Biochemist: The target is glutathione S-transferase GST-6.0 from Alphaproteobacteria: MAQYTLYCAPNTYAMCAHAVLEEVGADYTIHWVELFTDTPDPAFLAASPHCRTPALLGPDGTVFETGAVALYIAERHPGAGLVIPPDAPRRGTFLQWIHYLASTLQPDVIIQYHPEFYHSGPELQDALKDASMQRLSRVFATLEAALSEGPFFFGANPTVPDFILGTQTLWDVIFPGGDISRYPNITRHREALCQRSSVVNMLAQHHAETALRSGSNA

The starting binder is a nanobody: EVQLVESGGGLVQPGGSLRLSCAASGFFLMLYSMSWVRQAPGKGLEWVATIDFLGKTKDYVDSVKGRFTISRDNAKKSLYLQMNSLRAEDTAVYYCAKPWLFGEEIDYRGQGTLVTVSS

Here is the predicted structure of the unmutated complex.
Amino acid sequence: MAQYTLYCAPNTYAMCAHAVLEEVGADYTIHWVELFTDTPDPAFLAASPHCRTPALLGPDGTVFETGAVALYIAERHPGAGLVIPPDAPRRGTFLQWIHYLASTLQPDVIIQYHPEFYHSGPELQDALKDASMQRLSRVFATLEAALSEGPFFFGANPTVPDFILGTQTLWDVIFPGGDISRYPNITRHREALCQRSSVVNMLAQHHAETALRSGSNA
Amino acid sequence: EVQLVESGGGLVQPGGSLRLSCAASGFFLMLYSMSWVRQAPGKGLEWVATIDFLGKTKDYVDSVKGRFTISRDNAKKSLYLQMNSLRAEDTAVYYCAKPWLFGEEIDYRGQGTLVTVSS
């Protein structure tokens, strides 16, 4: 039995947790789920009360929330170097970036994809998307400055917040005009993260699963 | 914005060779499986070849297997189609095509480059 089971759907926030599992060399399996179904997998519902991915079944039980899952895995595998330890000088800014990405960036990213979670009616949904894009512009300016010395938040090697950011920046639509090139430091960050075998291996598995779903449902 | 610019087409005799290039910009090529498609005069689009995002898995329509080789260079943001042993039925406008992320359905294709195989 694998040490972890990741409840995962292709092209979702689960990509972050998946890449972290690959990066630490964890013994894991993917339990692929279908989102937004009237008949959710019972094991998935038990692990994720809102049927959102990622959710992780680990040695200590289930964990959900992207940032919590990523940090939980990383702290159980300290040899991978994804964590700034509690007694290290930069620990506070390490936690700051994890929570900034989860609490400030992610809600406005979700609004760009799923305004219907917040309002009915297309006019109100469009207004919400416009407002969230204005906030995202400020968020990206903040992240651009934070990555000025790069490529990652804390130097040449990634830590947990780099995986949280890097898997969201795969979605070009979150940038003003759909154009990451306005943010050279974020662009460099994405390129550097995507060179890692962990991210390449995760992308390959999401490609394969998407292809299976298209062939099965065609 | 997404741009795909094909080049390398031209007039060639049967049995000849051409190498098509596709310059990609406005998206991160490394994330996508990429394809060549073609349209012969008076015909619909025909899928020719697909290469996965790593360049490891390559698939071809049966009529070109052994003659055409798809390749990519992610660092140069380029896709290629080496066409050998060309036949008259290979005459078409050739397009490179970008799918939706993780998908197979065409999101965007370029303006194309004409290949004419004629005696």

Where do they meet?

Structural biologist: On a mostly helical patch, where all three binder CDR loops gather around target Leu203 and His207. Numbering is sequential along each chain, with no antibody scheme. Every structure and binding outcome here is computed rather than measured, and each trial is compared with the baseline, the best design so far.

Biochemist: What would you anticipate from F28K+F102H in the binder?

Structural biologist: A large predicted decline. Binder Phe28 rests against target Arg190, Glu191 and Cys194, and binder Phe102 against target Asn11, Met15, Leu203, His206, His207 and Thr210. The variant has no reliable placement. Both mutations add polarity, which probably costs packing, but their effects can't be separated.

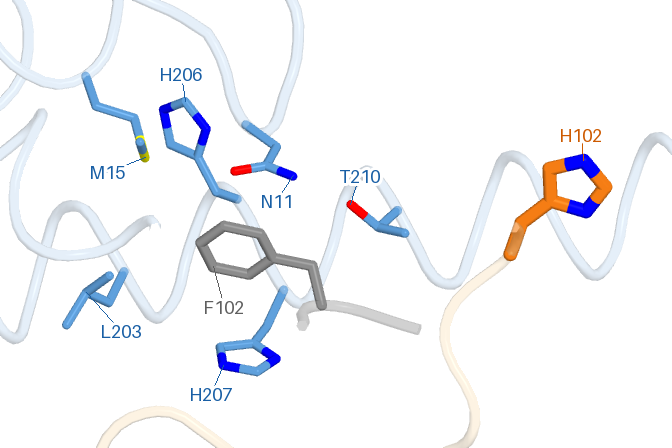
F102H is overlaid on the baseline pose near target Met15, Leu203 and His206, with the old side chain gray, the new one orange and target residues blue. Throughout, dashed lines are the polar contacts of just the one model drawn; the description keeps to bonds found in a majority of the models.

Biochemist: Does F53Y represent an improvement?

Structural biologist: No, a severe regression is predicted. Binder Phe53, in CDR2, lies against target Leu203, Ala204 and His207, while the tyrosine variant can't be placed with confidence. Its added hydroxyl may be buried without a hydrogen-bond partner.

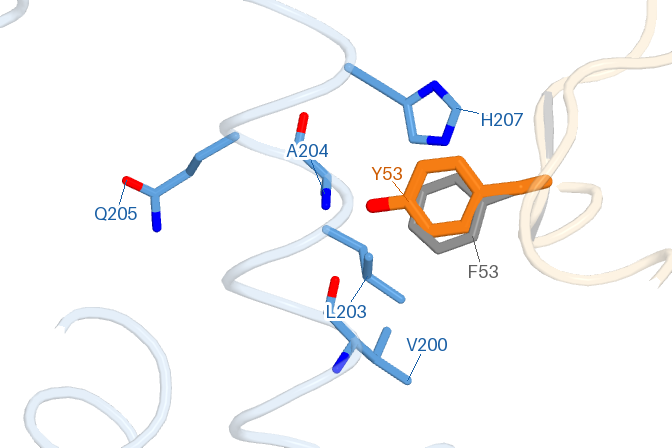
F53Y is overlaid on the baseline pose beside target Leu203, Ala204 and His207.

Biochemist: So if I introduce L54D, does predicted binding go down?

Structural biologist: Yes, it drops sharply. Binder Leu54, also in CDR2, makes a hydrophobic contact with target Val200, and with aspartate the pose is uncertain. A valine would presumably offer a carboxylate nothing in return for shedding water.

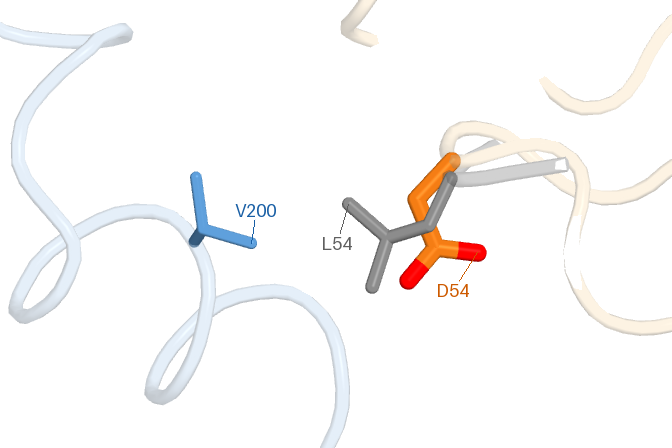
L54D is shown beside target Val200.

Biochemist: What would you expect from F28Y+F53L?

Structural biologist: A steep predicted decline, with no dependable pose. The binder gains a hydroxyl on the ring that meets target Arg190, Glu191 and Cys194, and loses the ring over target Leu203, Ala204 and His207. Either could be responsible.

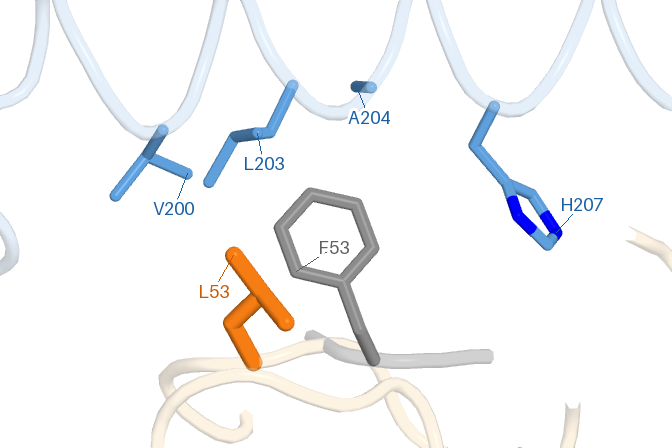
F53L is shown with target Val200, Leu203, Ala204 and His207.

Biochemist: Is L31F+F102L an improvement?

Structural biologist: No, it is predicted to be far worse. Binder Leu31, in CDR1, nestles against target Leu170 and Leu203, with a backbone hydrogen bond to target His207. Phenylalanine might crowd that spot, while leucine might underfill the space of binder Phe102. Without a trustworthy pose, both ideas remain guesses.

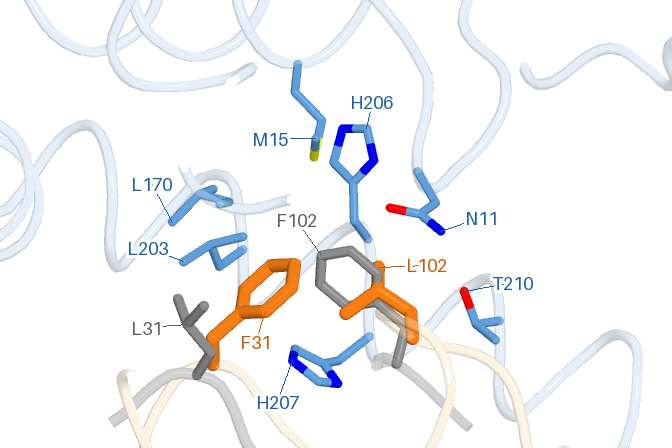
L31F+F102L is shown with target Met15, Leu170, Leu203 and His207.

Biochemist: If I introduce S33N, does predicted binding go down?

Structural biologist: No, it goes up greatly, and this becomes the baseline. Binder residue 33, in CDR1, only grazes target His207 as either serine or asparagine, so its contacts don't explain the gain. The amide might help settle the binder's loops.

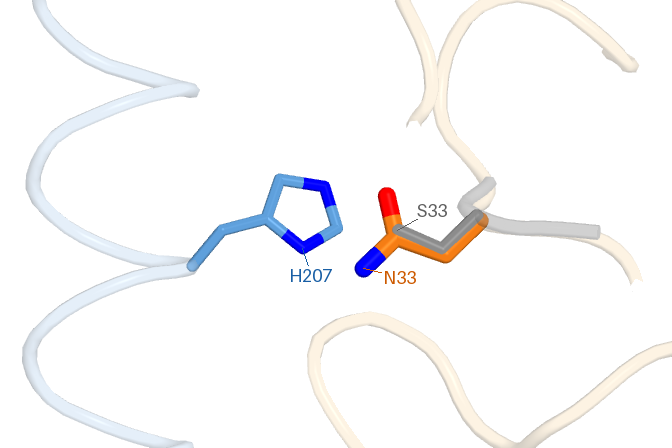
S33N is shown beside target His207.

Biochemist: What do you anticipate for M30V+F102Y?

Structural biologist: A large predicted decline, leaving the binder's position unresolved. In the baseline, binder Met30 reaches target Cys194 and Leu203. Valine may fall short of them, and a hydroxyl on binder Phe102 may fit poorly among its neighbours, but this trial isolates neither mutation.

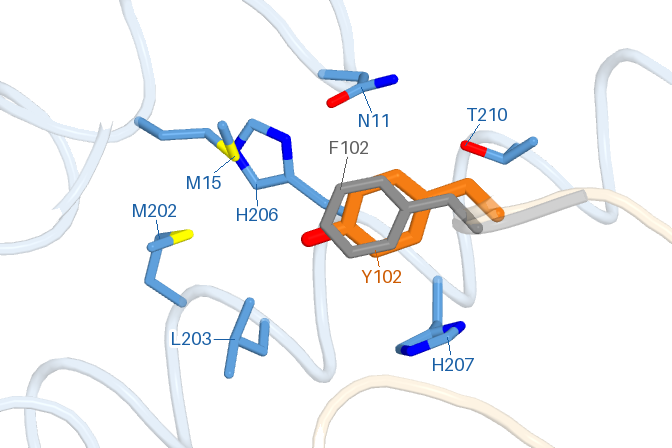
F102Y is overlaid on the baseline pose among target Asn11, Met15, Leu203 and His206.

Biochemist: Does F102L alone improve things?

Structural biologist: No, modelled binding is much poorer, and no convincing pose emerges. Binder Phe102, in CDR3, bridges target Asn11 and Met15 and the target helix running from Leu203 to Thr210. Leucine is hydrophobic too, so the ring's size and flat face probably matter.

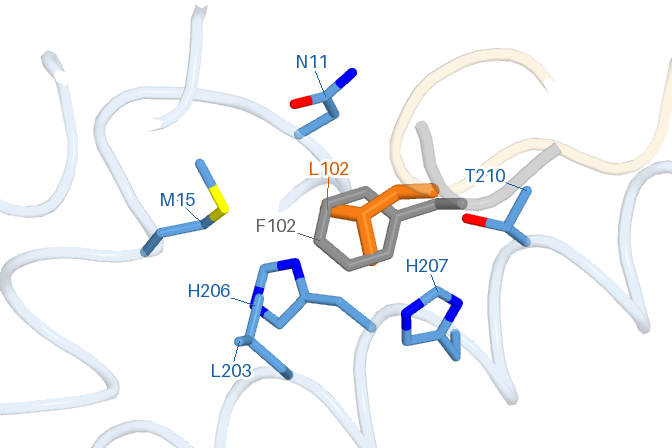
F102L is shown among target Asn11, Met15, His206 and Thr210.

Biochemist: With N33R+G103Y, does predicted binding go down?

Structural biologist: Yes, it falls a long way. Where binder Asn33 skims target His207, arginine hydrogen-bonds to that histidine, including its backbone. Binder residue 103 trades a faint touch on target Thr210 for one on target Asn11, and binder Leu101 gains packing against target Leu170. These added contacts don't account for the loss, though burying a charge or losing glycine's flexibility might.

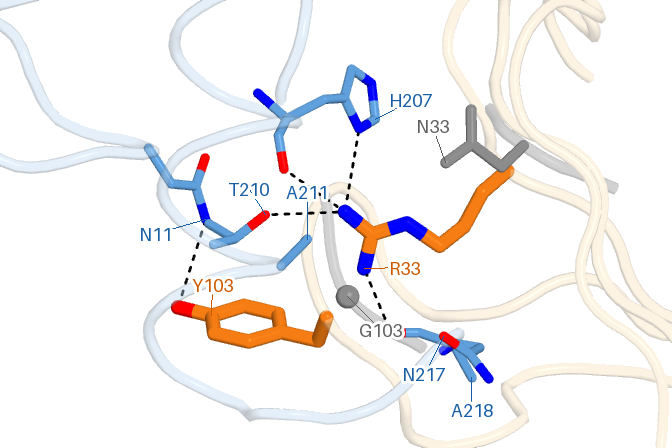
N33R+G103Y is shown with target Asn11, His207 and Thr210.

Biochemist: What outcome would you expect for L31N+F102L?

Structural biologist: A heavy predicted loss, with no credible placement. Asparagine puts a polar group where binder Leu31 meets target Leu170 and Leu203. However, F102L is very damaging alone, so this trial says little about L31N.

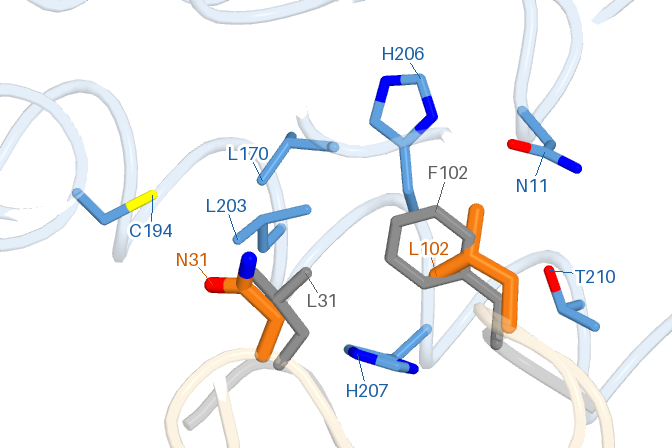
L31N+F102L is shown with target Leu170, Leu203, His206 and His207.

Biochemist: Does F53L+L101M represent an improvement?

Structural biologist: No, a major regression is predicted, and the new contacts are unclear. In the baseline, binder Phe53 covers target Val200, Leu203, Ala204 and His207, whereas binder Leu101 merely brushes target Asn11, Leu170 and Trp171. The lost ring is a plausible cause, but a contribution from methionine can't be excluded.

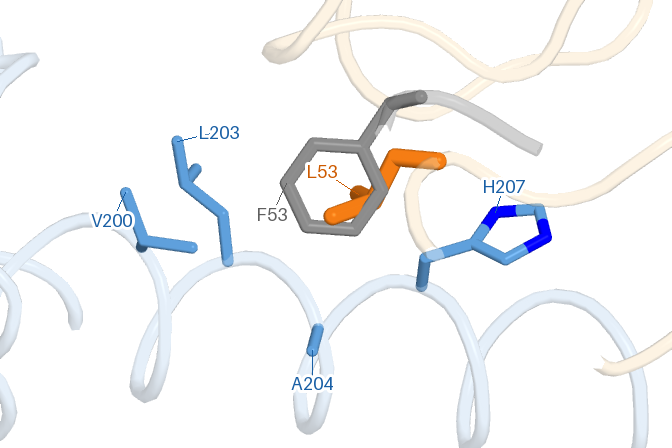
F53L is shown against target Val200, Leu203, Ala204 and His207.

Biochemist: So with L31Y+N33S, does modelled binding fall?

Structural biologist: Yes, steeply, and the variant can't be positioned reliably. Restoring serine near target His207 undoes the earlier favorable mutation. Tyrosine may also be too bulky against target Leu170 and Leu203, though its share is unknown.

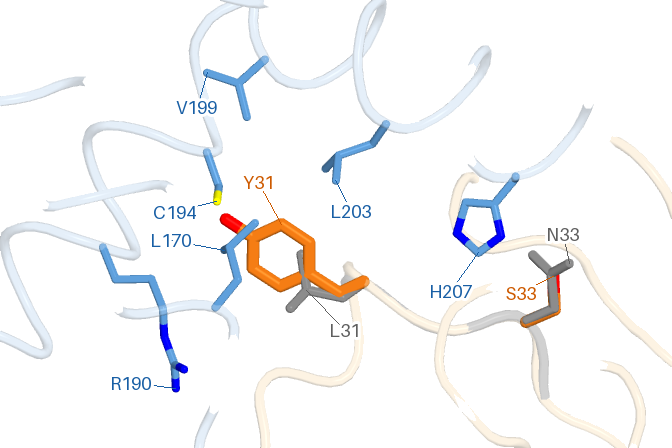
L31Y+N33S is overlaid on the baseline pose near target Leu170, Leu203 and His207.

Biochemist: What would you anticipate from L54F?

Structural biologist: A large predicted decline. Binder residue 54 sits against target Val200 before and after, so the contacts offer no explanation. Since aspartate also fares badly, the position may need leucine's shape as well as its hydrophobicity.

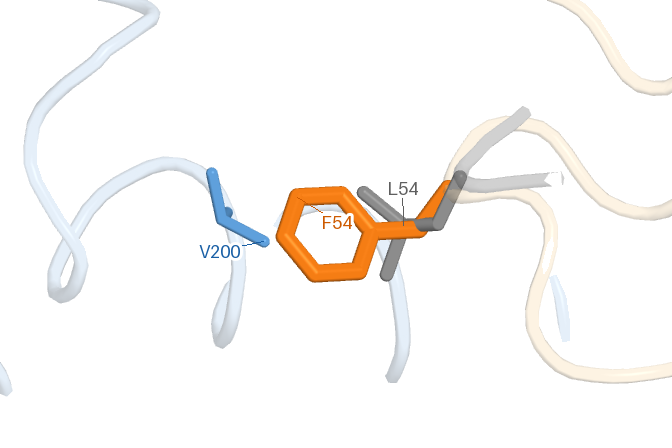
L54F is shown beside target Val200.

Biochemist: Is F53M an improvement?

Structural biologist: No, predicted binding is far weaker, with no clear pose. Flexible methionine probably can't reproduce the broad face that binder Phe53 presents to target Val200, Leu203, Ala204 and His207. Together with the tyrosine and leucine variants, this suggests a preference for an unsubstituted ring.

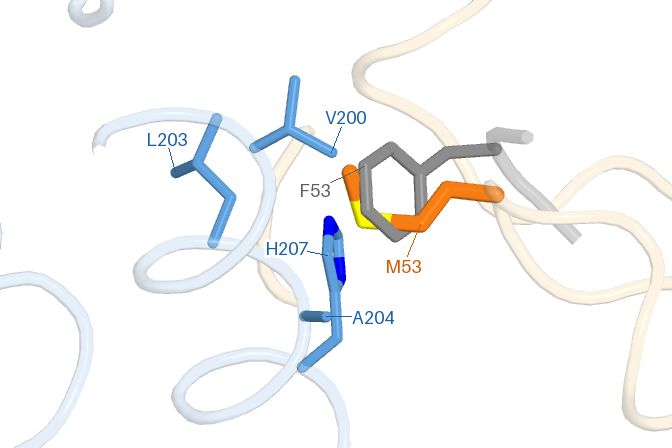
F53M is shown with target Val200, Leu203, Ala204 and His207.

Biochemist: If I introduce G26N+L31V, does predicted binding go down?

Structural biologist: No, it goes up, and both mutations join the baseline. Binder Gly26 lightly touches target Asp172, while asparagine makes no consistent contact. Binder Val31 keeps the packing on target Leu203 and the backbone hydrogen bond to target His207, but gives up target Leu170, which binder Phe28 now meets. The smaller side chain may make room for that ring, or asparagine may reshape CDR1, so neither gets sole credit.

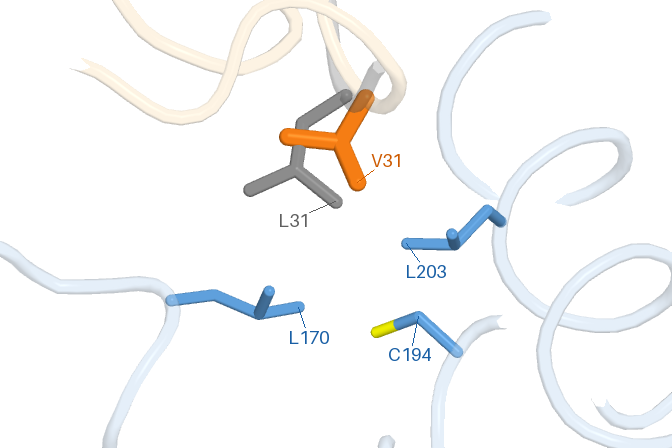
L31V is shown with target Leu170, Cys194 and Leu203.

Biochemist: Which design is best overall?

Structural biologist: G26N+L31V+S33N, which is predicted to bind far better than the start, with moderate confidence in its interface. Its sequence is: EVQLVESGGGLVQPGGSLRLSCAASNFFLMVYNMSWVRQAPGKGLEWVATIDFLGKTKDYVDSVKGRFTISRDNAKKSLYLQMNSLRAEDTAVYYCAKPWLFGEEIDYRGQGTLVTVSS

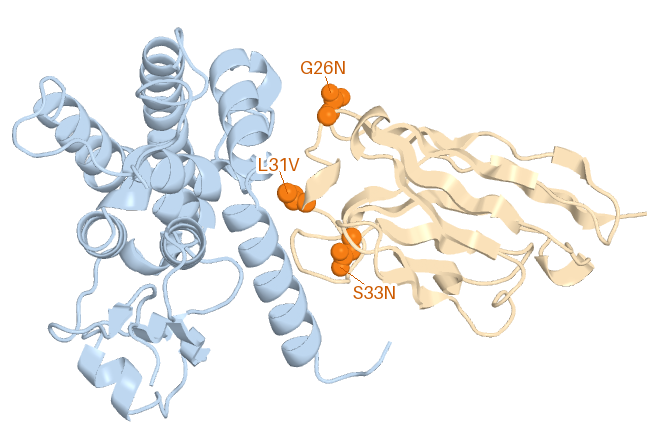
The whole final complex is shown with the target pale blue, the binder pale orange and side chains that differ from the start as orange spheres.

Biochemist: So what does this target want from a binder?

Structural biologist: The predictions favor closely fitted hydrophobic side chains. The clearest cases are binder Phe53 and Phe102, both against target Leu203 and His207, and binder Leu54 against target Val200. Binder Phe28 and Met30 cover the area around target Cys194, although their mutations appear only in pairs. At binder position 33, asparagine is strongly favored over serine. At binder position 31, a compact aliphatic residue seems to fit, with valine doing best alongside binder Asn26.

The predictions argue against replacing the ring or adding a hydroxyl at binder position 53, leucine at 102, and aspartate or phenylalanine at 54. Bulky residues at binder positions 31, 33 and 103 also look risky, on paired evidence only. Overall, they favor preserving the shape of the nonpolar contacts, and extra hydrogen bonds are no guarantee of a better design.